# Substitutions in a minibinder against an NTF2 domain-containing protein

The target is a eukaryotic NTF2 domain-containing protein.

Target sequence: MEEQVEMVGRAFVDHYYHLFDNDRAALSSLYQPTSILTFEGQKIVGVDDISSKLHQLPFDQSKHLISTIDSQPSSSSGGIMVFVSGSLQLPGEEHQLRFSQMFHLIPTPQGSFFVQNDIFRFNYG

Starting binder: QEASEYFRSEAKLIFRVLKRVFSGDGSYEQYVQHVKRQEDAFRRRFNVSPDEFDAILDEVIEEN

This is the structural model for those sequences.
């Protein structure tokens, strides 16, 4: 049971950052109208505004290097909290930017997951 | 000297990335407030004085 939560969390993280790094437009399919993204303290709600925000980020040809993934069930209804730590590598930059990101995944009727909550912070302190 | 230059270049990268995070109308004020509210954390991370912090931020603000 806990192994399945860990497997789902890992699979989601691998899928999310693969899309982010290679097909950022496809990320919109992971959000719904109730979804909330908080990016460096900026709160953005809904698929269109979240998708627009992710496209504005200066992460063209970026690579997310994942260090750790922690996953927990969030409720008896099948929700999963996922916490990620890693580095963001930008082309032409010698520095990598450490980051943390939290996802709260909610099951869909189709047997998949959508991102209800998404919180991202660079780690510099 | 090279260690200080290394940390200075890291700070500039972070400030440039954050500048893009706050794009749109009114974003300049939001960006500056966001960075300045976290000045202590930035200064501890990069081991810089208040004057150097301000200088780095000003350099990034003035880039077009």
């Amino acid at each position: 049971m806990e192994e399945q939560v860990e497997m789902v969390g890992r699979a989601f993280v691998d899928h999310y950052y693969h899309l982010f790094d290679n097909d950022r437009a496809a990320l919109s399919s992971l959000y719904q109208p109730t979804s909330i993204l908080t990016f460096e303290g900026q709160k953005i709600v809904g698929v269109d505004d979240i998708s627009s925000k992710l496209h504005q980020l200066p992460f063209d040809q970026s690579k997310h290097l994942i260090s750790t993934i922690d996953s927990q069930p969030s409720s008896s209804s099948g929700g999963i909290m996922v916490f990620v730590s890693g580095s963001l590598q930008l082309p032409g930059e010698e520095h990598q930017l450490r980051f943390s990101q939290m996802f709260h995944l909610i099951p869909t009727p189709q047997g998949s997951f959508f991102v209800q909550n998404d919180i991202f912070r660079f780690n510099y302190g | 000297q090279e260690a200080s230059e290394y940390f200075r270049s890291e700070a500039k990268l972070i400030f440039r990335v954050l500048k893009r995070v706050f794009s749109g109308d009114g974003s300049y004020e939001q960006y500056v407030q966001h960075v300045k509210r976290q000045e202590d954390a930035f200064r501890r991370r990069f081991n810089v004085s208040p004057d150097e912090f301000d200088a780095i931020l000003d350099e990034v603000i003035e880039e077009n």

All structures and binding effects described here are predicted by computation, not measured in a laboratory.

1. The Y6E+L18M+F42A mutant is predicted to associate far less readily than the starting binder, which remains the baseline. In that design, Y6 rests against target H95, L18 against target E40 and F42 against target Y124. The mutant has no reliable placement. Losing two aromatic rings may be costly, but the three effects cannot be separated.

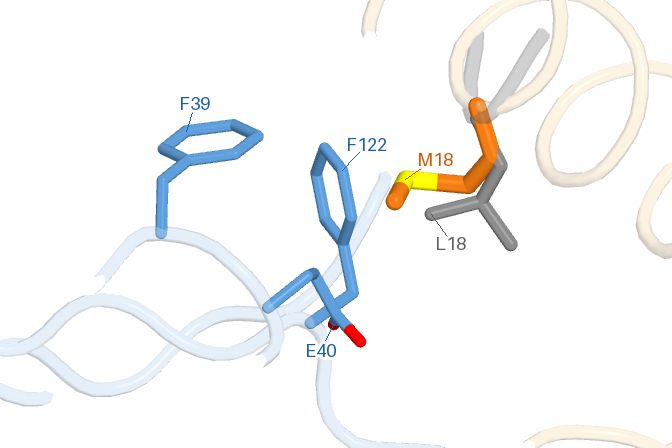
L18M near target F39, E40 and F122, with the old side chain gray, the new one orange and target residues blue. In every panel, a dashed line is a polar contact in that particular model; a bond that most other predictions lack is treated as absent in the text.

2. R20A likely gives a tighter binder in the model and becomes the baseline. Alanine keeps the arginine's contact with target P58, and binder H34 gains a hydrogen bond to the backbone of target E40. A small, helix-favoring side chain seems sufficient beside proline, which offers no partner for a charge.

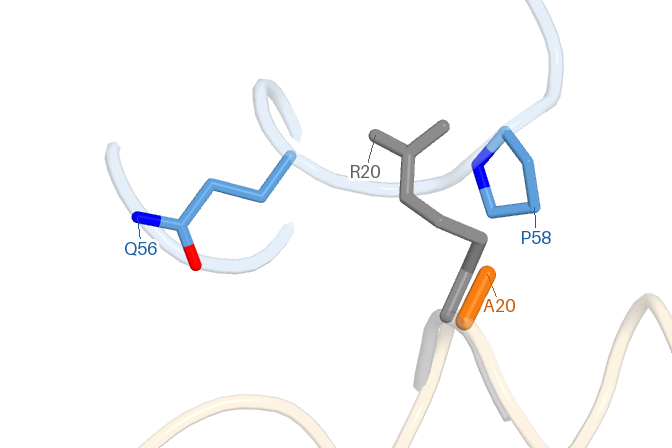
R20A beside target Q56 and P58.

3. With R16E, the binder is expected to bind much less strongly. R16, on the first helix, forms a salt bridge with target E93, whereas the mutant finds no dependable pose. Reversing the charge probably turns attraction into repulsion.

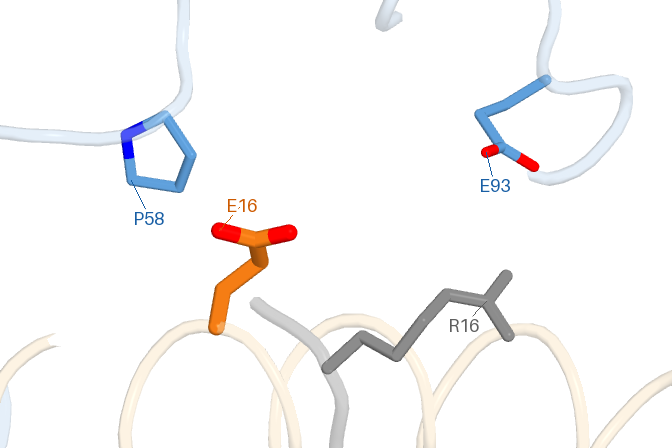
R16E laid onto the earlier design's pose, with target P58 and E93.

4. S9F+V21A is computed to associate far less readily than the baseline. Binder position 9 trades a hydrogen bond to target H95 for packing, while A21 retains contact with target F39 and a backbone hydrogen bond to target K53. Binder E10 loses its backbone bond to target H95, and binder V17 leaves target L97, suggesting that the pair unsettles the first helix.

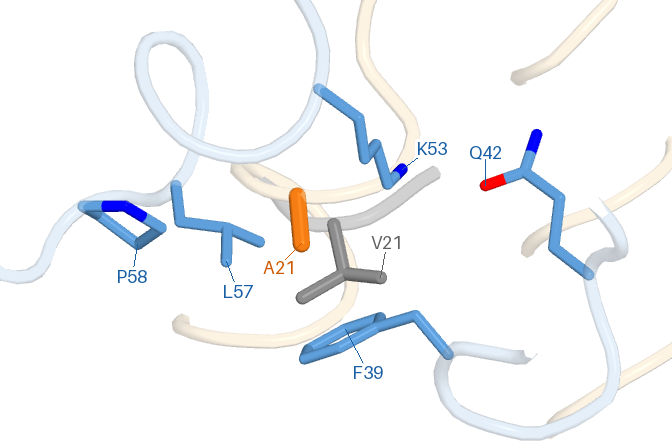
V21A among target F39, Q42, K53, L57 and P58.

5. The E10M complex is modelled as looser. Methionine still lies against target H95, but the backbone hydrogen bond to that residue disappears. New packing of binder S9 on target H95 and binder F46 on target Y124 apparently does not compensate.

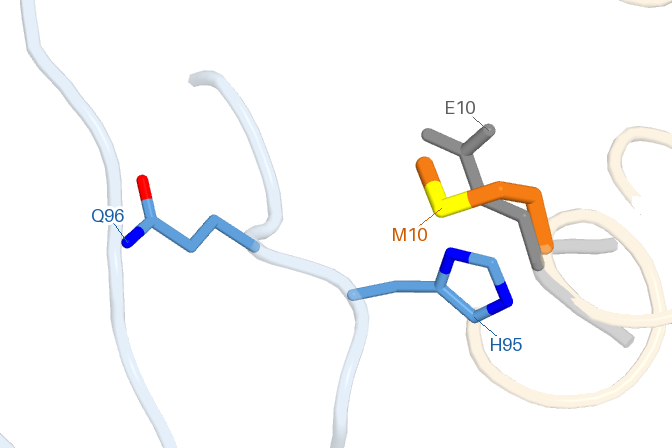
E10M beside target H95 and Q96.

6. R16I is predicted to bind less strongly. The salt bridge to target E93 is gone, and isoleucine makes no lasting contact. The penalty is milder than for R16E, consistent with losing an attraction without adding a repulsion.

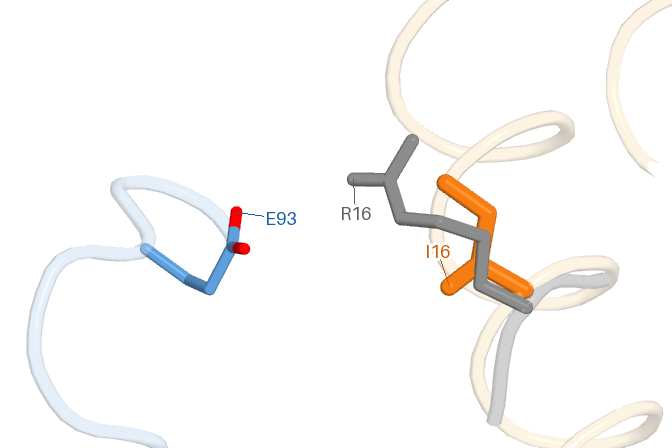
R16I near target E93.

7. H34E+R45V is expected to associate much less readily. On the baseline's second helix, H34 hydrogen-bonds to the side chain and backbone of target E40, and R45 leans on target Y124. No convincing complex emerges for the mutant. An acid facing target E40 is a plausible cause, though shortening binder residue 45 may also matter.

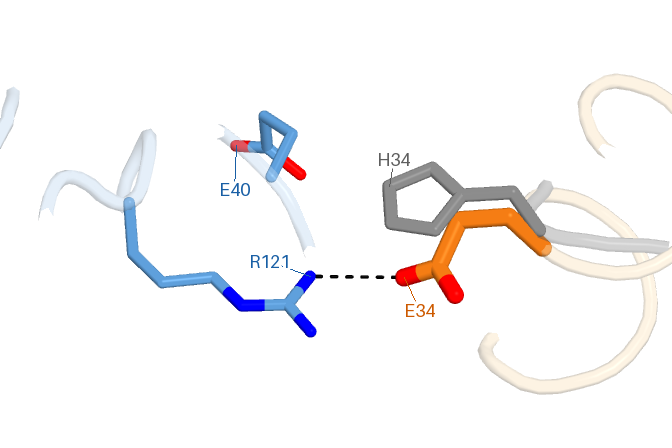
H34E near target E40 and R121.

8. E10I likely makes the binder far looser, according to the prediction. Glutamate's packing and backbone bond at target H95 give way to an uncertain pose. Both hydrophobic replacements fare poorly here, and isoleucine's branching close to the backbone may additionally strain the helix.

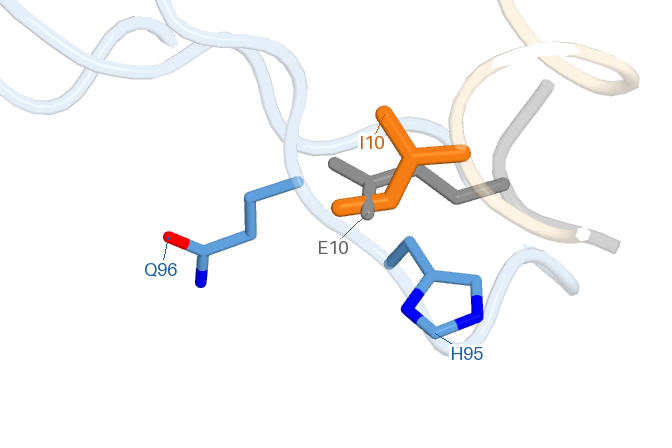
E10I beside target H95 and Q96.

9. With F22L+G24P, predicted binding is weaker. F22 sits against target Q42, whereas leucine only grazes target F39, E40, Q42 and K53. G24 has no steady contact, and proline just brushes target Q56. Proline could distort the end of the first helix, but neither substitution is tested alone.

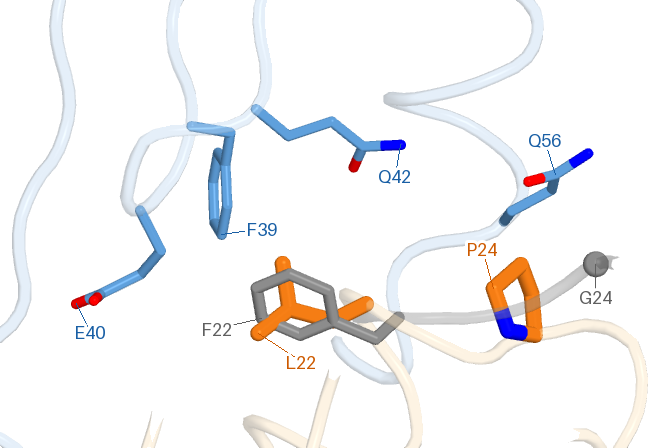
F22L+G24P with target F39, E40, Q42 and Q56.

10. V21I+H34F+F42M is modelled as associating far less readily. In the baseline, V21 meets target F39 and K53, H34 bonds to target E40, and F42 touches target Y124. The mutant cannot be placed reliably. Phenylalanine cannot supply histidine's side-chain hydrogen bonds, and isoleucine may crowd the valine's site, although the responsible change is unknown.

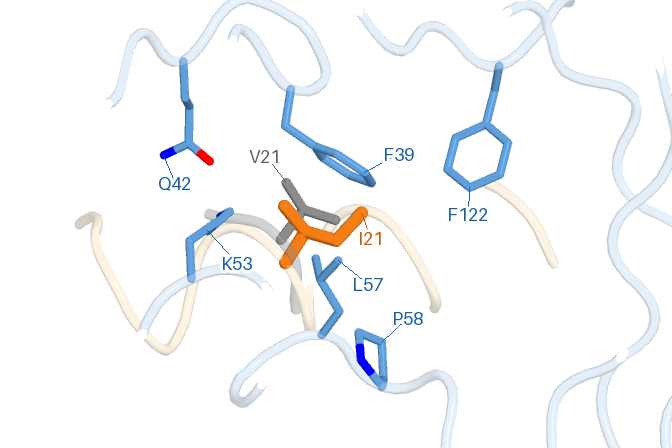
V21I among target F39, Q42, K53, L57, P58 and F122.

11. E10R+R45L gives a much looser binder in the prediction. E10 and R45 normally contact target H95 and Y124 respectively, and the mutant has no settled position. The result fits a preference for glutamate at binder position 10, but the leucine may share the blame.

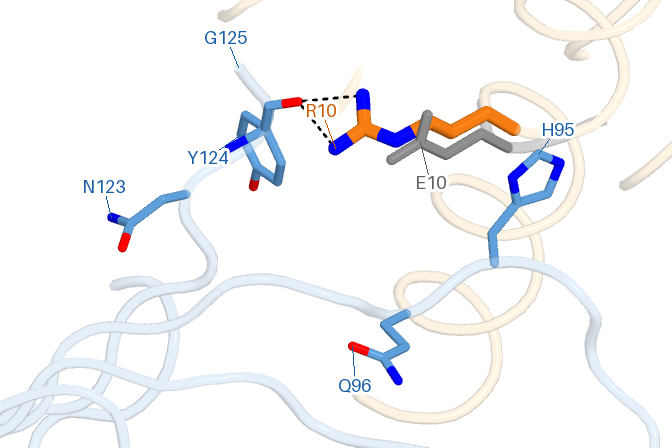
E10R with target H95, Q96, N123, Y124 and G125.

12. A binder carrying L13A+F22I is expected to bind far less strongly. L13 nestles among target E93, H95 and L97, while F22 meets target Q42. The mutant yields no trustworthy pose. Alanine probably leaves a gap where leucine fits, with an unknown contribution from F22I.

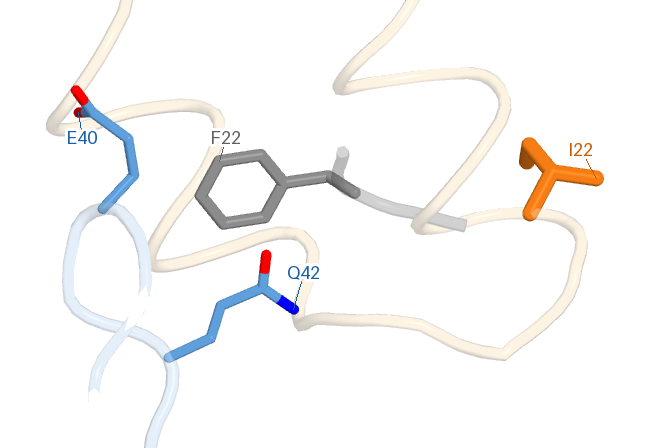
F22I laid onto the earlier design's pose, with target E40 and Q42.

13. I14L is predicted to associate about as readily as the baseline and is not kept. Leucine covers target L97, F122 and Y124, as isoleucine does, although binder H34 loses its bond to the backbone of target E40. This hydrophobic patch appears to accept either shape.

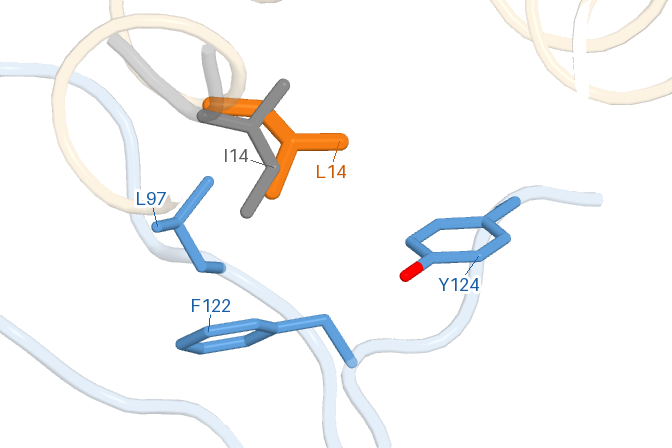
I14L against target L97, F122 and Y124.

14. Y28L+F42M is computed to be tighter, and both substitutions join R20A in the baseline. Binder position 28 has no steady target contact before or after, and methionine takes over phenylalanine's packing against target Y124. A ring is thus dispensable at position 42 in this setting, but the contacts do not explain the gain.

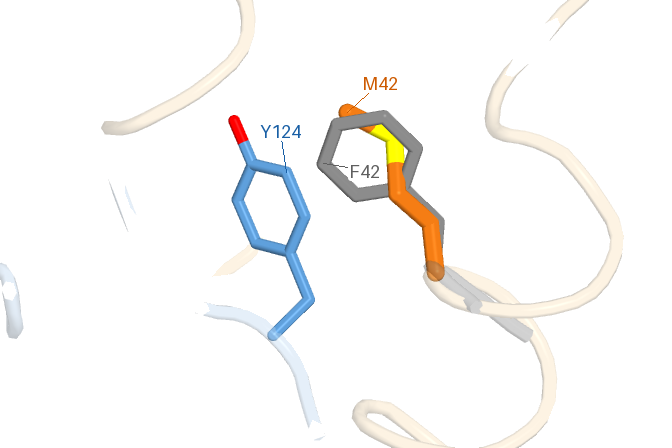
F42M beside target Y124.

15. With S9F+Q38H, the binder is predicted to bind much less strongly than the new baseline. S9 hydrogen-bonds to target H95 and Q38 lies against target Y124, but the mutant's placement is uncertain. S9F also appears in mutant 4, casting suspicion on a bulky replacement for serine without isolating it.

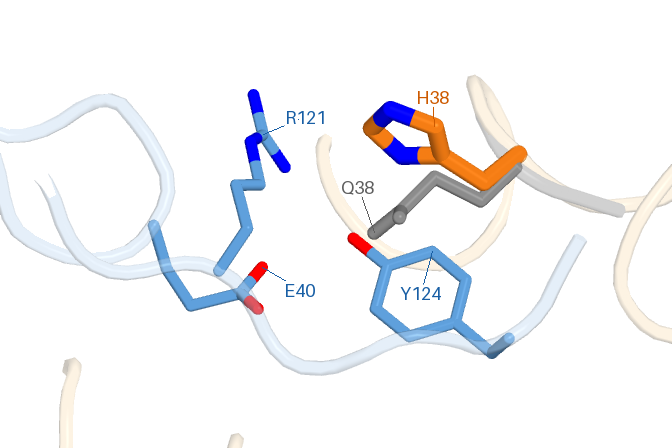
Q38H near target E40, R121 and Y124.

16. F22V+R45I is expected to associate far less readily. F22 contacts target Q42, and R45 rests on target Y124 close to the like-charged target R98. Removing that charge might seem helpful, yet no reliable complex results. The short, branched replacements may reach their partners poorly or destabilize the helices.

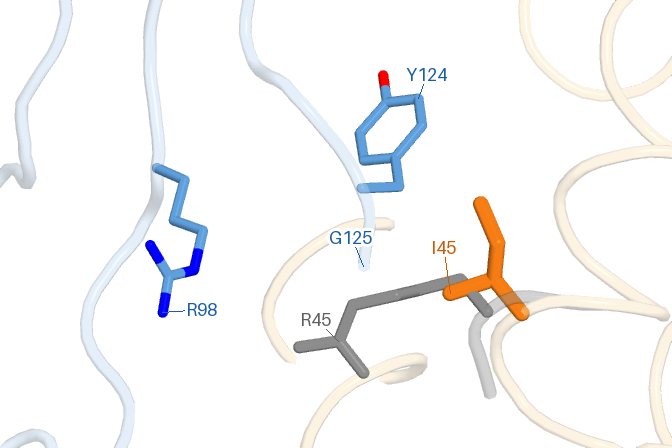
R45I near target R98, Y124 and G125.

17. L13E is modelled as a far looser binder. Leucine's packing against target E93, H95 and L97 gives way to an unresolved pose. Glutamate would put a negative charge beside both an acid and a hydrophobic surface, which probably explains the loss.

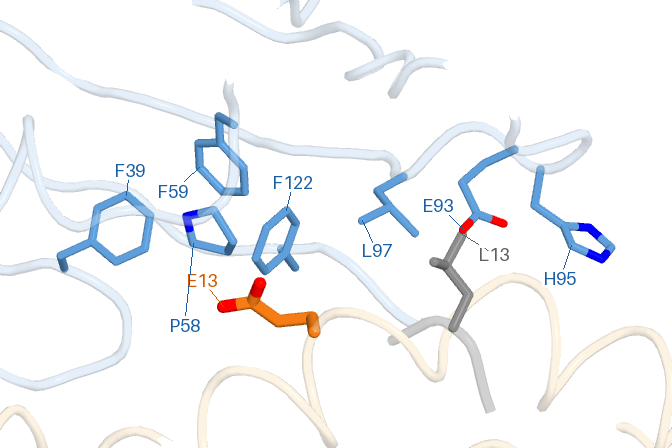
L13E laid onto the earlier design's pose, with target residues including F59, E93, H95 and L97.

18. F22L+Q30T+Q38H is predicted to bind more strongly and is carried forward. L22 gives up phenylalanine's contact with target Q42 and only skims target E40. Binder position 30 still makes no steady contact, and H38 preserves the packing against target Y124. Elsewhere, binder V21 gains contact with target P58 and binder H34 gains a hydrogen bond to target Y124, so the benefit may be indirect. F22L and Q38H each appear in an earlier unfavorable mutant, showing that a combination's result need not apply to its members.

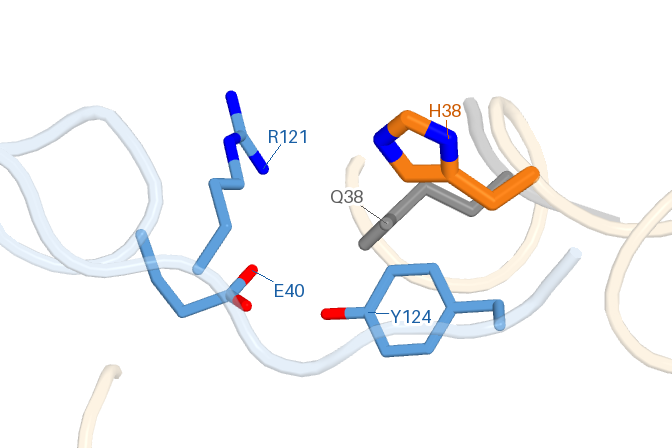
Q38H with target E40, R121 and Y124.

The best design overall is R20A+F22L+Y28L+Q30T+Q38H+F42M. It has a confidently modelled interface and is predicted to bind far more strongly than the starting binder.

Final binder: QEASEYFRSEAKLIFRVLKAVLSGDGSLETYVQHVKRHEDAMRRRFNVSPDEFDAILDEVIEEN

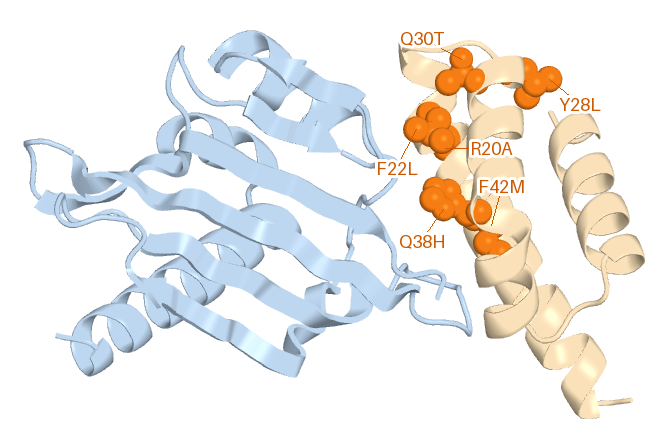
The whole final complex, with the target pale blue, the binder pale orange and side chains that differ from the start as orange spheres.

The predictions favor a hydrophobic face on the binder's first helix, where L13, I14, V17, L18 and V21 cover target F39, L57, P58, F59, L97, F122 and Y124. Leucine serves about equally at binder position 14, and alanine is preferred to arginine at 20. Around this face, they favor binder S9 and E10 beside target H95, and a positive residue at 16 opposite target E93.

On the second helix, the favored arrangement has binder H34 hydrogen-bonding to target E40 and Y124, with binder H38, M42 and R45 gathered against that tyrosine. In the final model, R45 also bonds to the backbone of target N123.

The clearest things to avoid in the binder are acids at 13 or 16, isoleucine at 16, and methionine or isoleucine at 10. Phenylalanine at 9, proline at 24, alanine at 13 or 42, valine or isoleucine at 22, and replacements of V21, H34 or R45 also accompany weaker predicted binding, but that evidence comes only from combined substitutions.